User: How does this nanobody sit on its target, an IPExxxVDY family protein?

Target: MVTHKLIYDEEMEEPFTLVAIHSSEEEYKVAYLMNQHLNTRFKRRRIDIDLPSKSLMITFPIFDFLDELNYAQFHLVSNKCRTVEASLQSSGGLFSEIDSEKVTNHFLLPEFKKVDFFLKIYSDFENVSLQSLVSQINNIAQIVSAYVVETETIKSKNNLIFD

Starting nanobody: QVQLQESGGGLVQPGGSLRLSCAASGFTFRVVAMSWVRQAPGEGREWVSRINWDTGKIYYADSVKGRFTIARDNVKNTLYLLMDSLKSDDTAVYYCARLEQNPDTFTGKLYWGQGTQVTVSS

A model of the two together, with the target as the first chain:
């Protein structure tokens, strides 16, 4: 029997390119700058990316751009989420509403804590020139650096499923 | 493996000047850009300046424009940050960052130094 299942590797782990982006700007500004400099049409998704956690709501803003002409899908996502711990109130309101607040940083990809944003790129026909794209991003003044991430360094790939 | 060593930090009075250096060695691939990034106590990292290797284009954060100058010495493989008219708000650990790119795969890696302390205090 042929051991090869017709759809096994191609559909189970569709290849994608991941670009790391370092910038001190907020997510909507980064999306705006990319739209202005790259002629993209990134639009904020109505529902942020939700990461499984205890009882905390850990969400990451994400912007989508579908380039139908080049058969490419782009997702710009924040790598960082700040939460304010509001679980200090007990049943019955024994404390003031918030006695003290603790700010905790959470990461979409914890192995990349210094990265501010990721750009995930899927293209059926490799119609996207990575060299040109990364070069254009690096020419945006407010971007510290952008670079393609080596696939083998990505450990939290399950957090990059944006459907 | 790429190694970055910052130096030149120290204690200086407001209005003073410092020159930071970042010596780089152990290059693996083509350099794309180098940057200075700073982190004040209890704050996030703040970008300061970048130089793109392919174009030579230089960028500055608004907070340091006109006061700081980024420069490079390709013979010594050293990046500089010349800081003039220093203010208390410039107090931070200053990091050098170097972006390299594999020319075959276009994957990149961002290397960081250990940082050098700059303290501006009257």
């Amino acid at each position: 029997m042929v051991t090869h299942k017709l759809i096994y590797d191609e559909e189970m782990e569709e290849p994608f390119t991941l670009v790391a982006i370092h910038s001190s700007e907020e997510e909507y500004k980064v999306a705006y700058l990319m739209n202005q400099h790259l002629n993209t049409r990134f639009k904020r998704r109505r529902i942020d990316i939700d990461l499984p956690s205890k009882s905390l709501m850990i969400t990451f803003p994400i912007f989508d751009f579908l380039d139908e002409l080049n058969y490419a899908q782009f997702h710009l996502v924040s790598n960082k989420c700040r939460t304010v711990e509001a679980s200090l109130q007990s049943s019955g309101g024994l404390f003031s509403e918030i006695d003290s607040e603790k700010v905790t940083n959470h990461f979409l990809l914890p192995e990349f804590k210094k990265v501010d944003f990721f750009l995930k790129i899927y293209s059926d026909f490799e119609n996207v020139s990575l060299q040109s794209l990364v070069s254009q991003i690096n020419n945006i003044a407010q971007i510290v650096s952008a670079y393609v991430v080596e696939t083998e360094t990505i450990k939290s790939k399950n957090n990059l499923i944006f459907d | 493996q790429v190694q970055l060593q910052e130096s030149g930090g120290g204690l200086v009075q407001p209005g003073g000047s410092l020159r930071l250096s970042c010596a780089a060695s152990g290059f693996t691939f083509r350099v794309v850009a180098m940057s200075w990034v700073r982190q004040a106590p209890g704050e996030g990292r703040e970008w300061v300046s970048r130089i793109n290797w392919d174009t030579g284009k230089i960028y500055y954060a608004d907070s340091v424009k006109g006061r700081f100058t980024i420069a490079r010495d390709n013979v010594k493989n050293t990046l500089y940050l010349l800081m003039d008219s220093l203010k208390s708000d410039d107090t931070a650990v200053y990091y050098c960052a170097r972006l390299e790119q594999n020319p075959d795969t276009f994957t990149g890696k961002l290397y960081w130094g250990q940082g050098t302390q700059v303290t501006v205090s009257s």

Reply: The structures are modeled, so every effect on binding is a prediction. Numbering is sequential along each chain, and residues are the nanobody's unless marked as the target's.

In CDR2, Arg50 hydrogen-bonds to the backbone of target Asn138, Ile140, Ile143 and Val144, while Asn52 and Tyr59 engage target Asn139. In CDR3, Gly108 pairs backbones with target strand residue Val148, and Leu99 and Leu110 rest against target Tyr147. Framework Trp47 covers target Val144, and Arg45 and Trp112 meet target Lys114.

User: What does A33I/F106G/T107I do?

Reply: Ala33 in CDR1 has no steady contact. In CDR3, Phe106 touches target Gln131, and Thr107 target Val148 and Glu150. The variant ranks far better and becomes the running best. Ile33 reaches target Asn138, Ile107 keeps threonine's partners, and Gly106 pairs backbones with target Val148. Gln101 also gains target Ala146 and Tyr147. Added packing and a more flexible loop may both contribute.

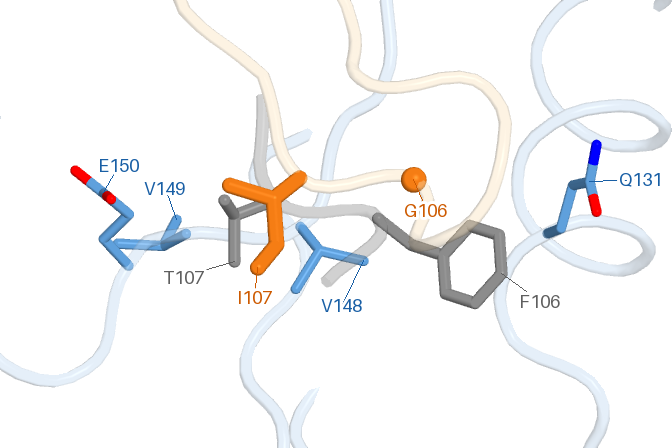
T107I and F106G beside target Gln131, Val148 and Glu150, with old side chains gray, new ones orange and the target blue. Only one of the repeated predictions is pictured each time, with dashes for its possible hydrogen bonds; a bond that most other predictions lack is treated as absent in the text.

User: And R50Q/L99H on that design?

Reply: Arg50 bonds to four target backbone positions, and Leu99 lies against target Ser145 and Tyr147. This ranks far worse. His99 adds a bond to target Ala146, but Gln50 bonds only to target Ile143. Shorter, neutral glutamine probably cannot span arginine's network.

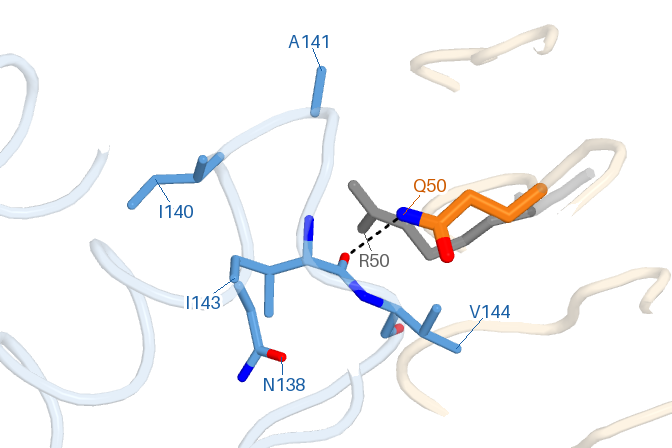
R50Q beside target Asn138, Ile140 and Ile143.

User: What about I58T/E100V/I107R?

Reply: Ile58 in CDR2 and Glu100 in CDR3 lack steady contacts; Ile107 touches target Val148 and Glu150. The combination is predicted to be harmful. Arg107 gains a salt bridge to target Glu150, while Gln101 leaves target Tyr147. These contacts do not clearly explain the drop.

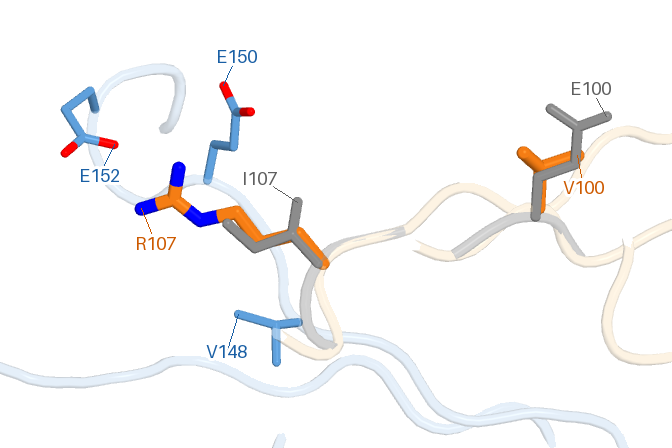
I107R and E100V with target Val148, Glu150 and Glu152.

User: How does I33L/Y59H/G108L fare?

Reply: Ile33, Tyr59 and Gly108 meet target Asn138, Ala141 and Val148, respectively. By the model, the variant is far less likely to bind, and no reliable pose emerges. A side chain at 108 may obstruct the backbone pairing.

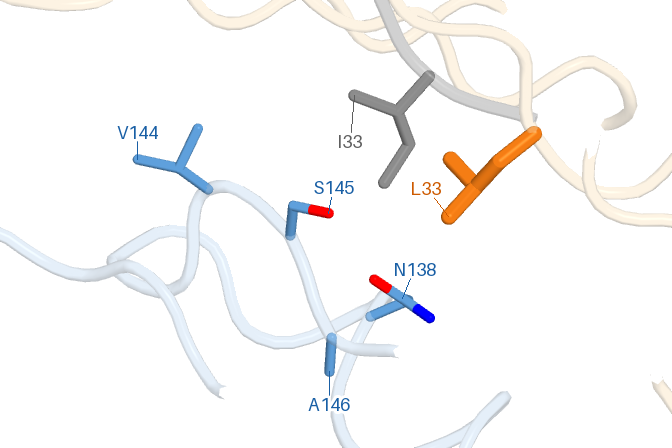
I33L near target Asn138 and Val144.

User: And R50V/I107K/L110F?

Reply: Arg50 holds the target backbone, Ile107 touches target Val148 and Glu150, and Leu110 target His22 and Tyr147. It ranks far worse, with no dependable placement. Valine's side chain cannot donate hydrogen bonds, a plausible contributor.

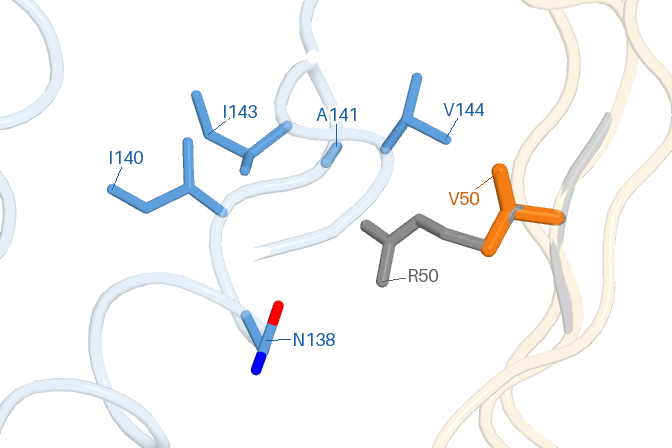
R50V with target Asn138, Ile140 and Ile143.

User: What happens with S35T/R50L/N52Q?

Reply: Besides Arg50's network, this changes Ser35 in CDR1, which grazes target Val144, and Asn52, now just brushing target Asn138 and Asn139. The edits are predicted to be very harmful. The pose is uncertain, perhaps because leucine offers bulk without arginine's polar tip.

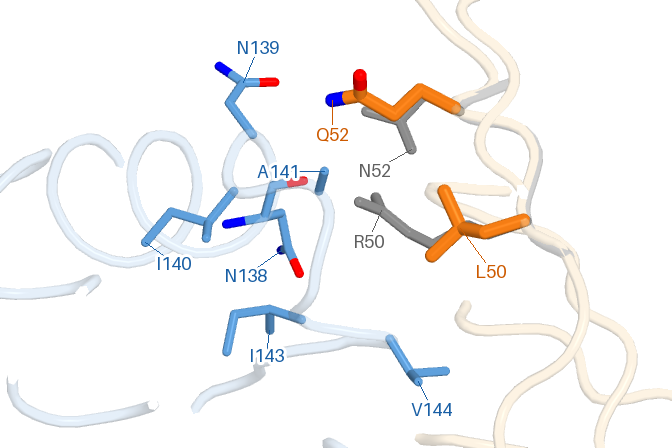
R50L and N52Q with target Asn138, Asn139 and Val144.

User: What about T105M/G108Y?

Reply: Thr105 in CDR3 skims target Leu130, Gln131 and Val148, and Gly108 bonds to that same valine. The pair ranks far worse and finds no convincing pose. Tyrosine may be too bulky where the two backbones meet.

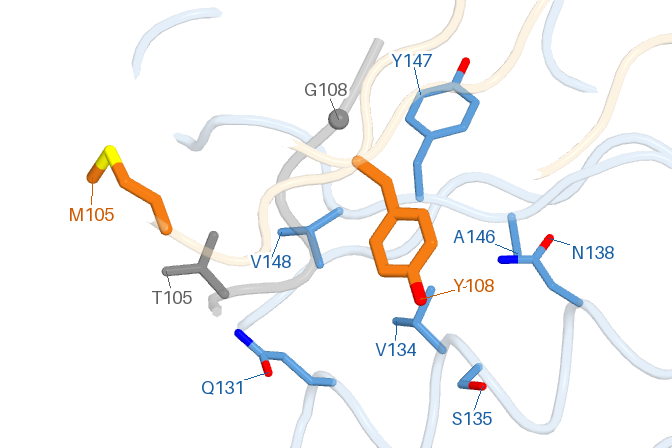
G108Y and T105M near target Gln131, Tyr147 and Val148.

User: And I33Q/D104E/G108R?

Reply: Ile33 touches target Asn138, Asp104 in CDR3 grazes target Gln131, and Gly108 pairs with target Val148. Binding is far less likely, by the model, and the placement is unresolved. Crowding at 108 is again a suspect.

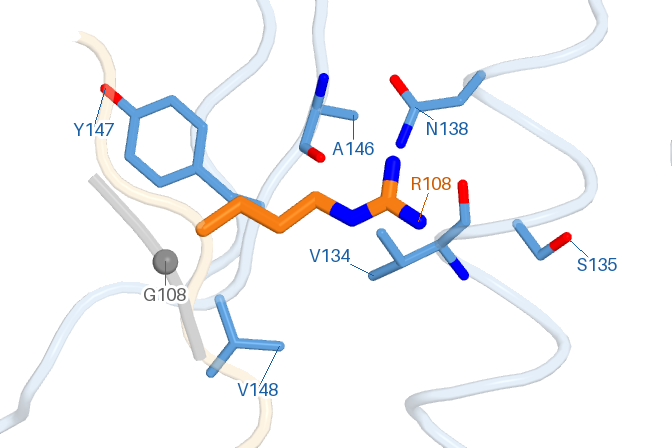
G108R with target Val134, Tyr147 and Val148.

User: What does R50Q/Y59N/D104L do?

Reply: Arg50 grips the target backbone, Tyr59 covers target Ala141, and Asp104 brushes target Gln131. The variant ranks far worse. Asn59 keeps its neighbor, but Gln50 again bonds only to target Ile143, and Gln101 and Gly106 lose their hydrogen bonds. Both loops appear to loosen.

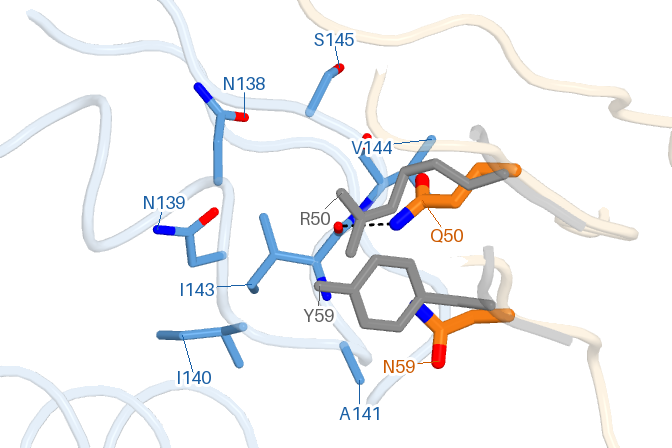
R50Q and Y59N beside target Asn138, Ala141 and Ile143.

User: How about Q101P/G106P?

Reply: These CDR3 residues bond to the backbone of target Ala146 and Val148, respectively. The prolines are predicted to be strongly harmful, leaving no trustworthy pose. Proline is rigid and lacks a backbone NH, which may spoil the loop's fit along the strand.

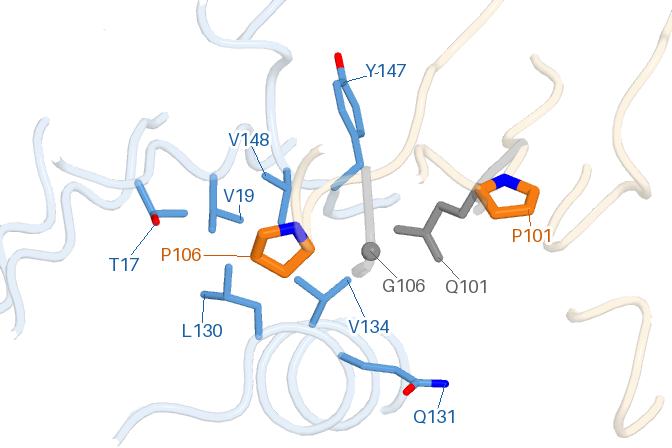
G106P and Q101P with target Gln131, Tyr147 and Val148.

User: And V32I/K109H?

Reply: Val32 in CDR1 has no steady contact, and Lys109 in CDR3 grazes target Tyr147. This ranks better and becomes the running best. Neither new residue adds a contact. Elsewhere, Trp47 gains target Gln142 and Tyr59 target Asn139, while Gln101 and Gly106 lose their hydrogen bonds. The benefit may be indirect; the contacts leave it unexplained.

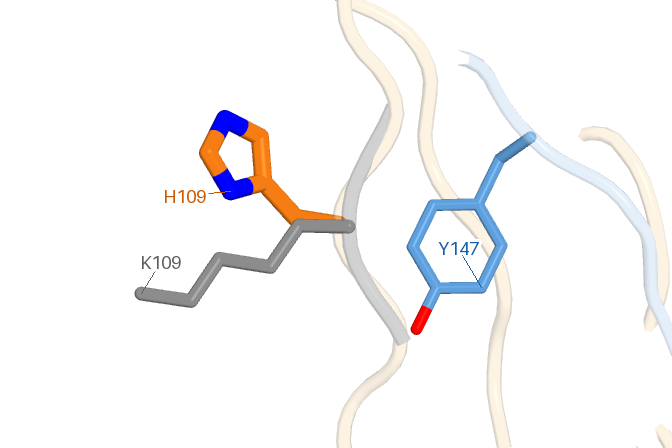
K109H beside target Tyr147.

User: From there, what about I33L/R50F/G106M?

Reply: Ile33 touches target Asn138, Arg50 bonds to target Asn138, Ile140 and Ile143, and Gly106 skims target Val148. The variant ranks far worse. The pose shifts, with Leu33 and Phe50 against target Val144, and Met106 against target Gln131, Val134 and Val148. The new packing apparently cannot replace arginine's bonds.

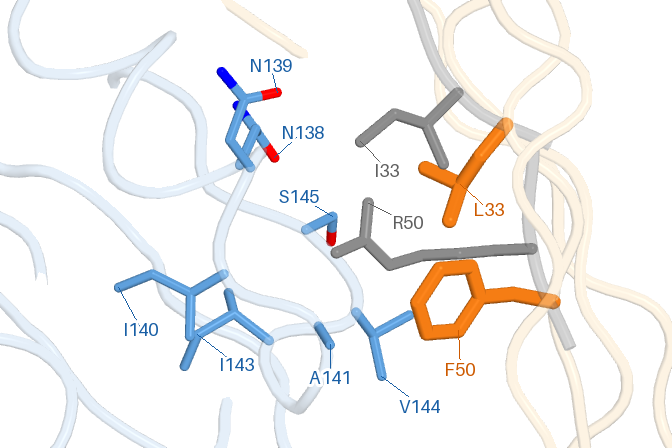
R50F and I33L near target Asn138, Ile143 and Val144.

User: And G106R/I107V?

Reply: Gly106 lightly touches target Val148, while Ile107 rests on target Val148 and Glu150. The pair is predicted to be harmless, ranking about the same, so the running best stays. Arg106 hydrogen-bonds to target Gln131 and Val107 meets target Val149 and Glu150, possibly offsetting packing lost by Tyr59 and Leu110.

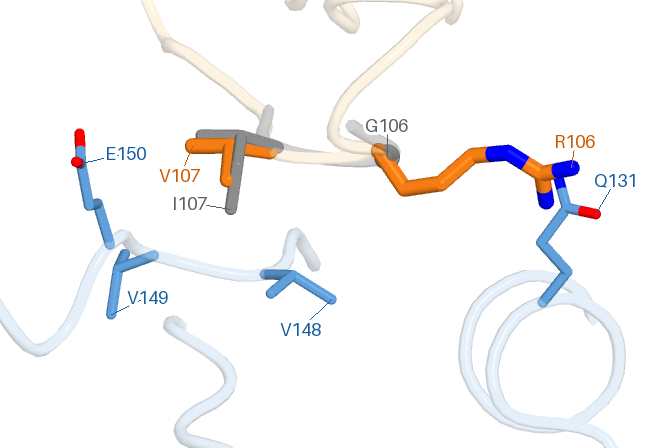
I107V and G106R beside target Gln131, Val149 and Glu150.

User: How does S35F/Y59F/I107R fare?

Reply: Ser35 grazes target Val144, Tyr59 bonds to the backbone of target Asn139, and Ile107 touches target Val148 and Glu150. It ranks worse. Phe35 gains packing, but Phe59 lacks the bonding hydroxyl, Arg107 leaves target Val148, and Arg45 and Trp47 lose backbone bonds to target Ser24. Those losses probably outweigh the gain.

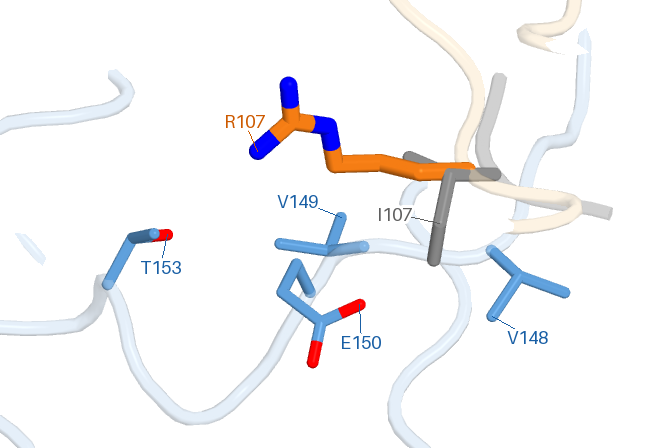
I107R near target Val148 and Glu150.

User: What about I33L/R50S/G108A?

Reply: Ile33 and Arg50 engage the region around target Asn138, and Gly108 pairs with target Val148. By the model, this variant is far less likely to bind. It sits elsewhere, with Leu33 and Ser50 on target Met57 and Ala108 bonded to target Val84. Changing both anchors plausibly costs it the original site.

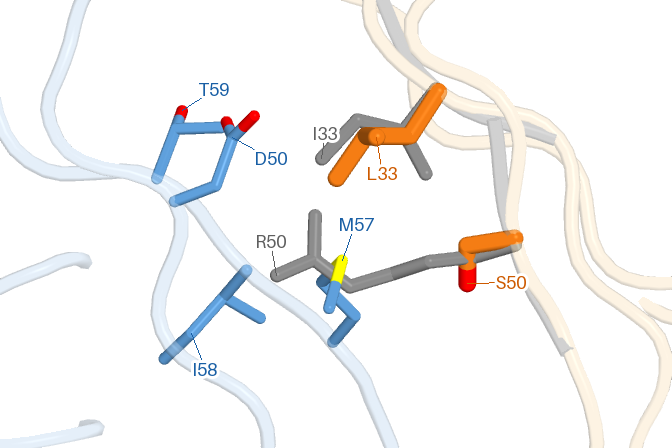
R50S and I33L with target Met57, Ile58 and Thr59.

User: And I33A/Q101L/L110E?

Reply: Ile33 touches target Asn138, Gln101 now has no steady partner, and Leu110 lies against target His22, Ser145 and Tyr147. The variant ranks far worse, without a credible pose. Burying glutamate's charge may be costly, and alanine offers less packing.

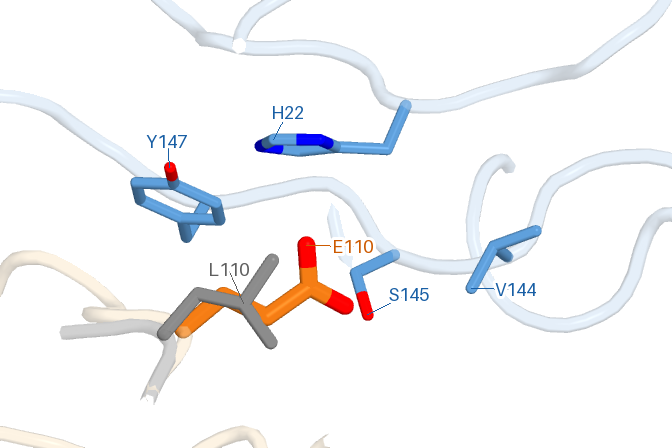
L110E with target His22, Ser145 and Tyr147.

User: Which design comes out best overall?

Reply: The one carrying V32I/A33I/F106G/T107I/K109H. It ranks far better than the start, with a confidently predicted interface.

Final nanobody: QVQLQESGGGLVQPGGSLRLSCAASGFTFRVIIMSWVRQAPGEGREWVSRINWDTGKIYYADSVKGRFTIARDNVKNTLYLLMDSLKSDDTAVYYCARLEQNPDTGIGHLYWGQGTQVTVSS

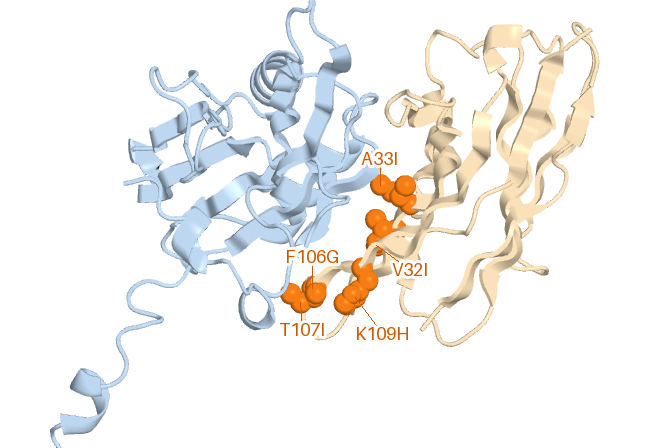
The whole final complex, target pale blue and nanobody pale orange, with side chains that differ from the start as orange spheres.

User: What does this target want from a binder?

Reply: The predictions favor two anchors on the target's backbone: Arg50, a long, multiple hydrogen-bond donor for target Asn138, Ile140 and Ile143, and Gly108, small enough to pair closely with target Val148. Every variant replacing either ranks far worse, though always alongside other edits, so individual roles remain inferences.

Around those anchors, they favor aliphatic packing: Ile33 on target Asn138, Ile107 on target Val148 and Glu150, and Leu99 and Leu110 on target Tyr147. Asn52 and Tyr59 supply hydrogen bonds at target Asn139, and Trp47 and Trp112 add aromatic surface. Position 106 looks more tolerant, accepting arginine when paired with Val107.

They disfavor shorter or nonpolar residues at 50, side chains at 108, prolines at 101 and 106 together, and combinations that put charge at 107 or 110, even when a salt bridge forms.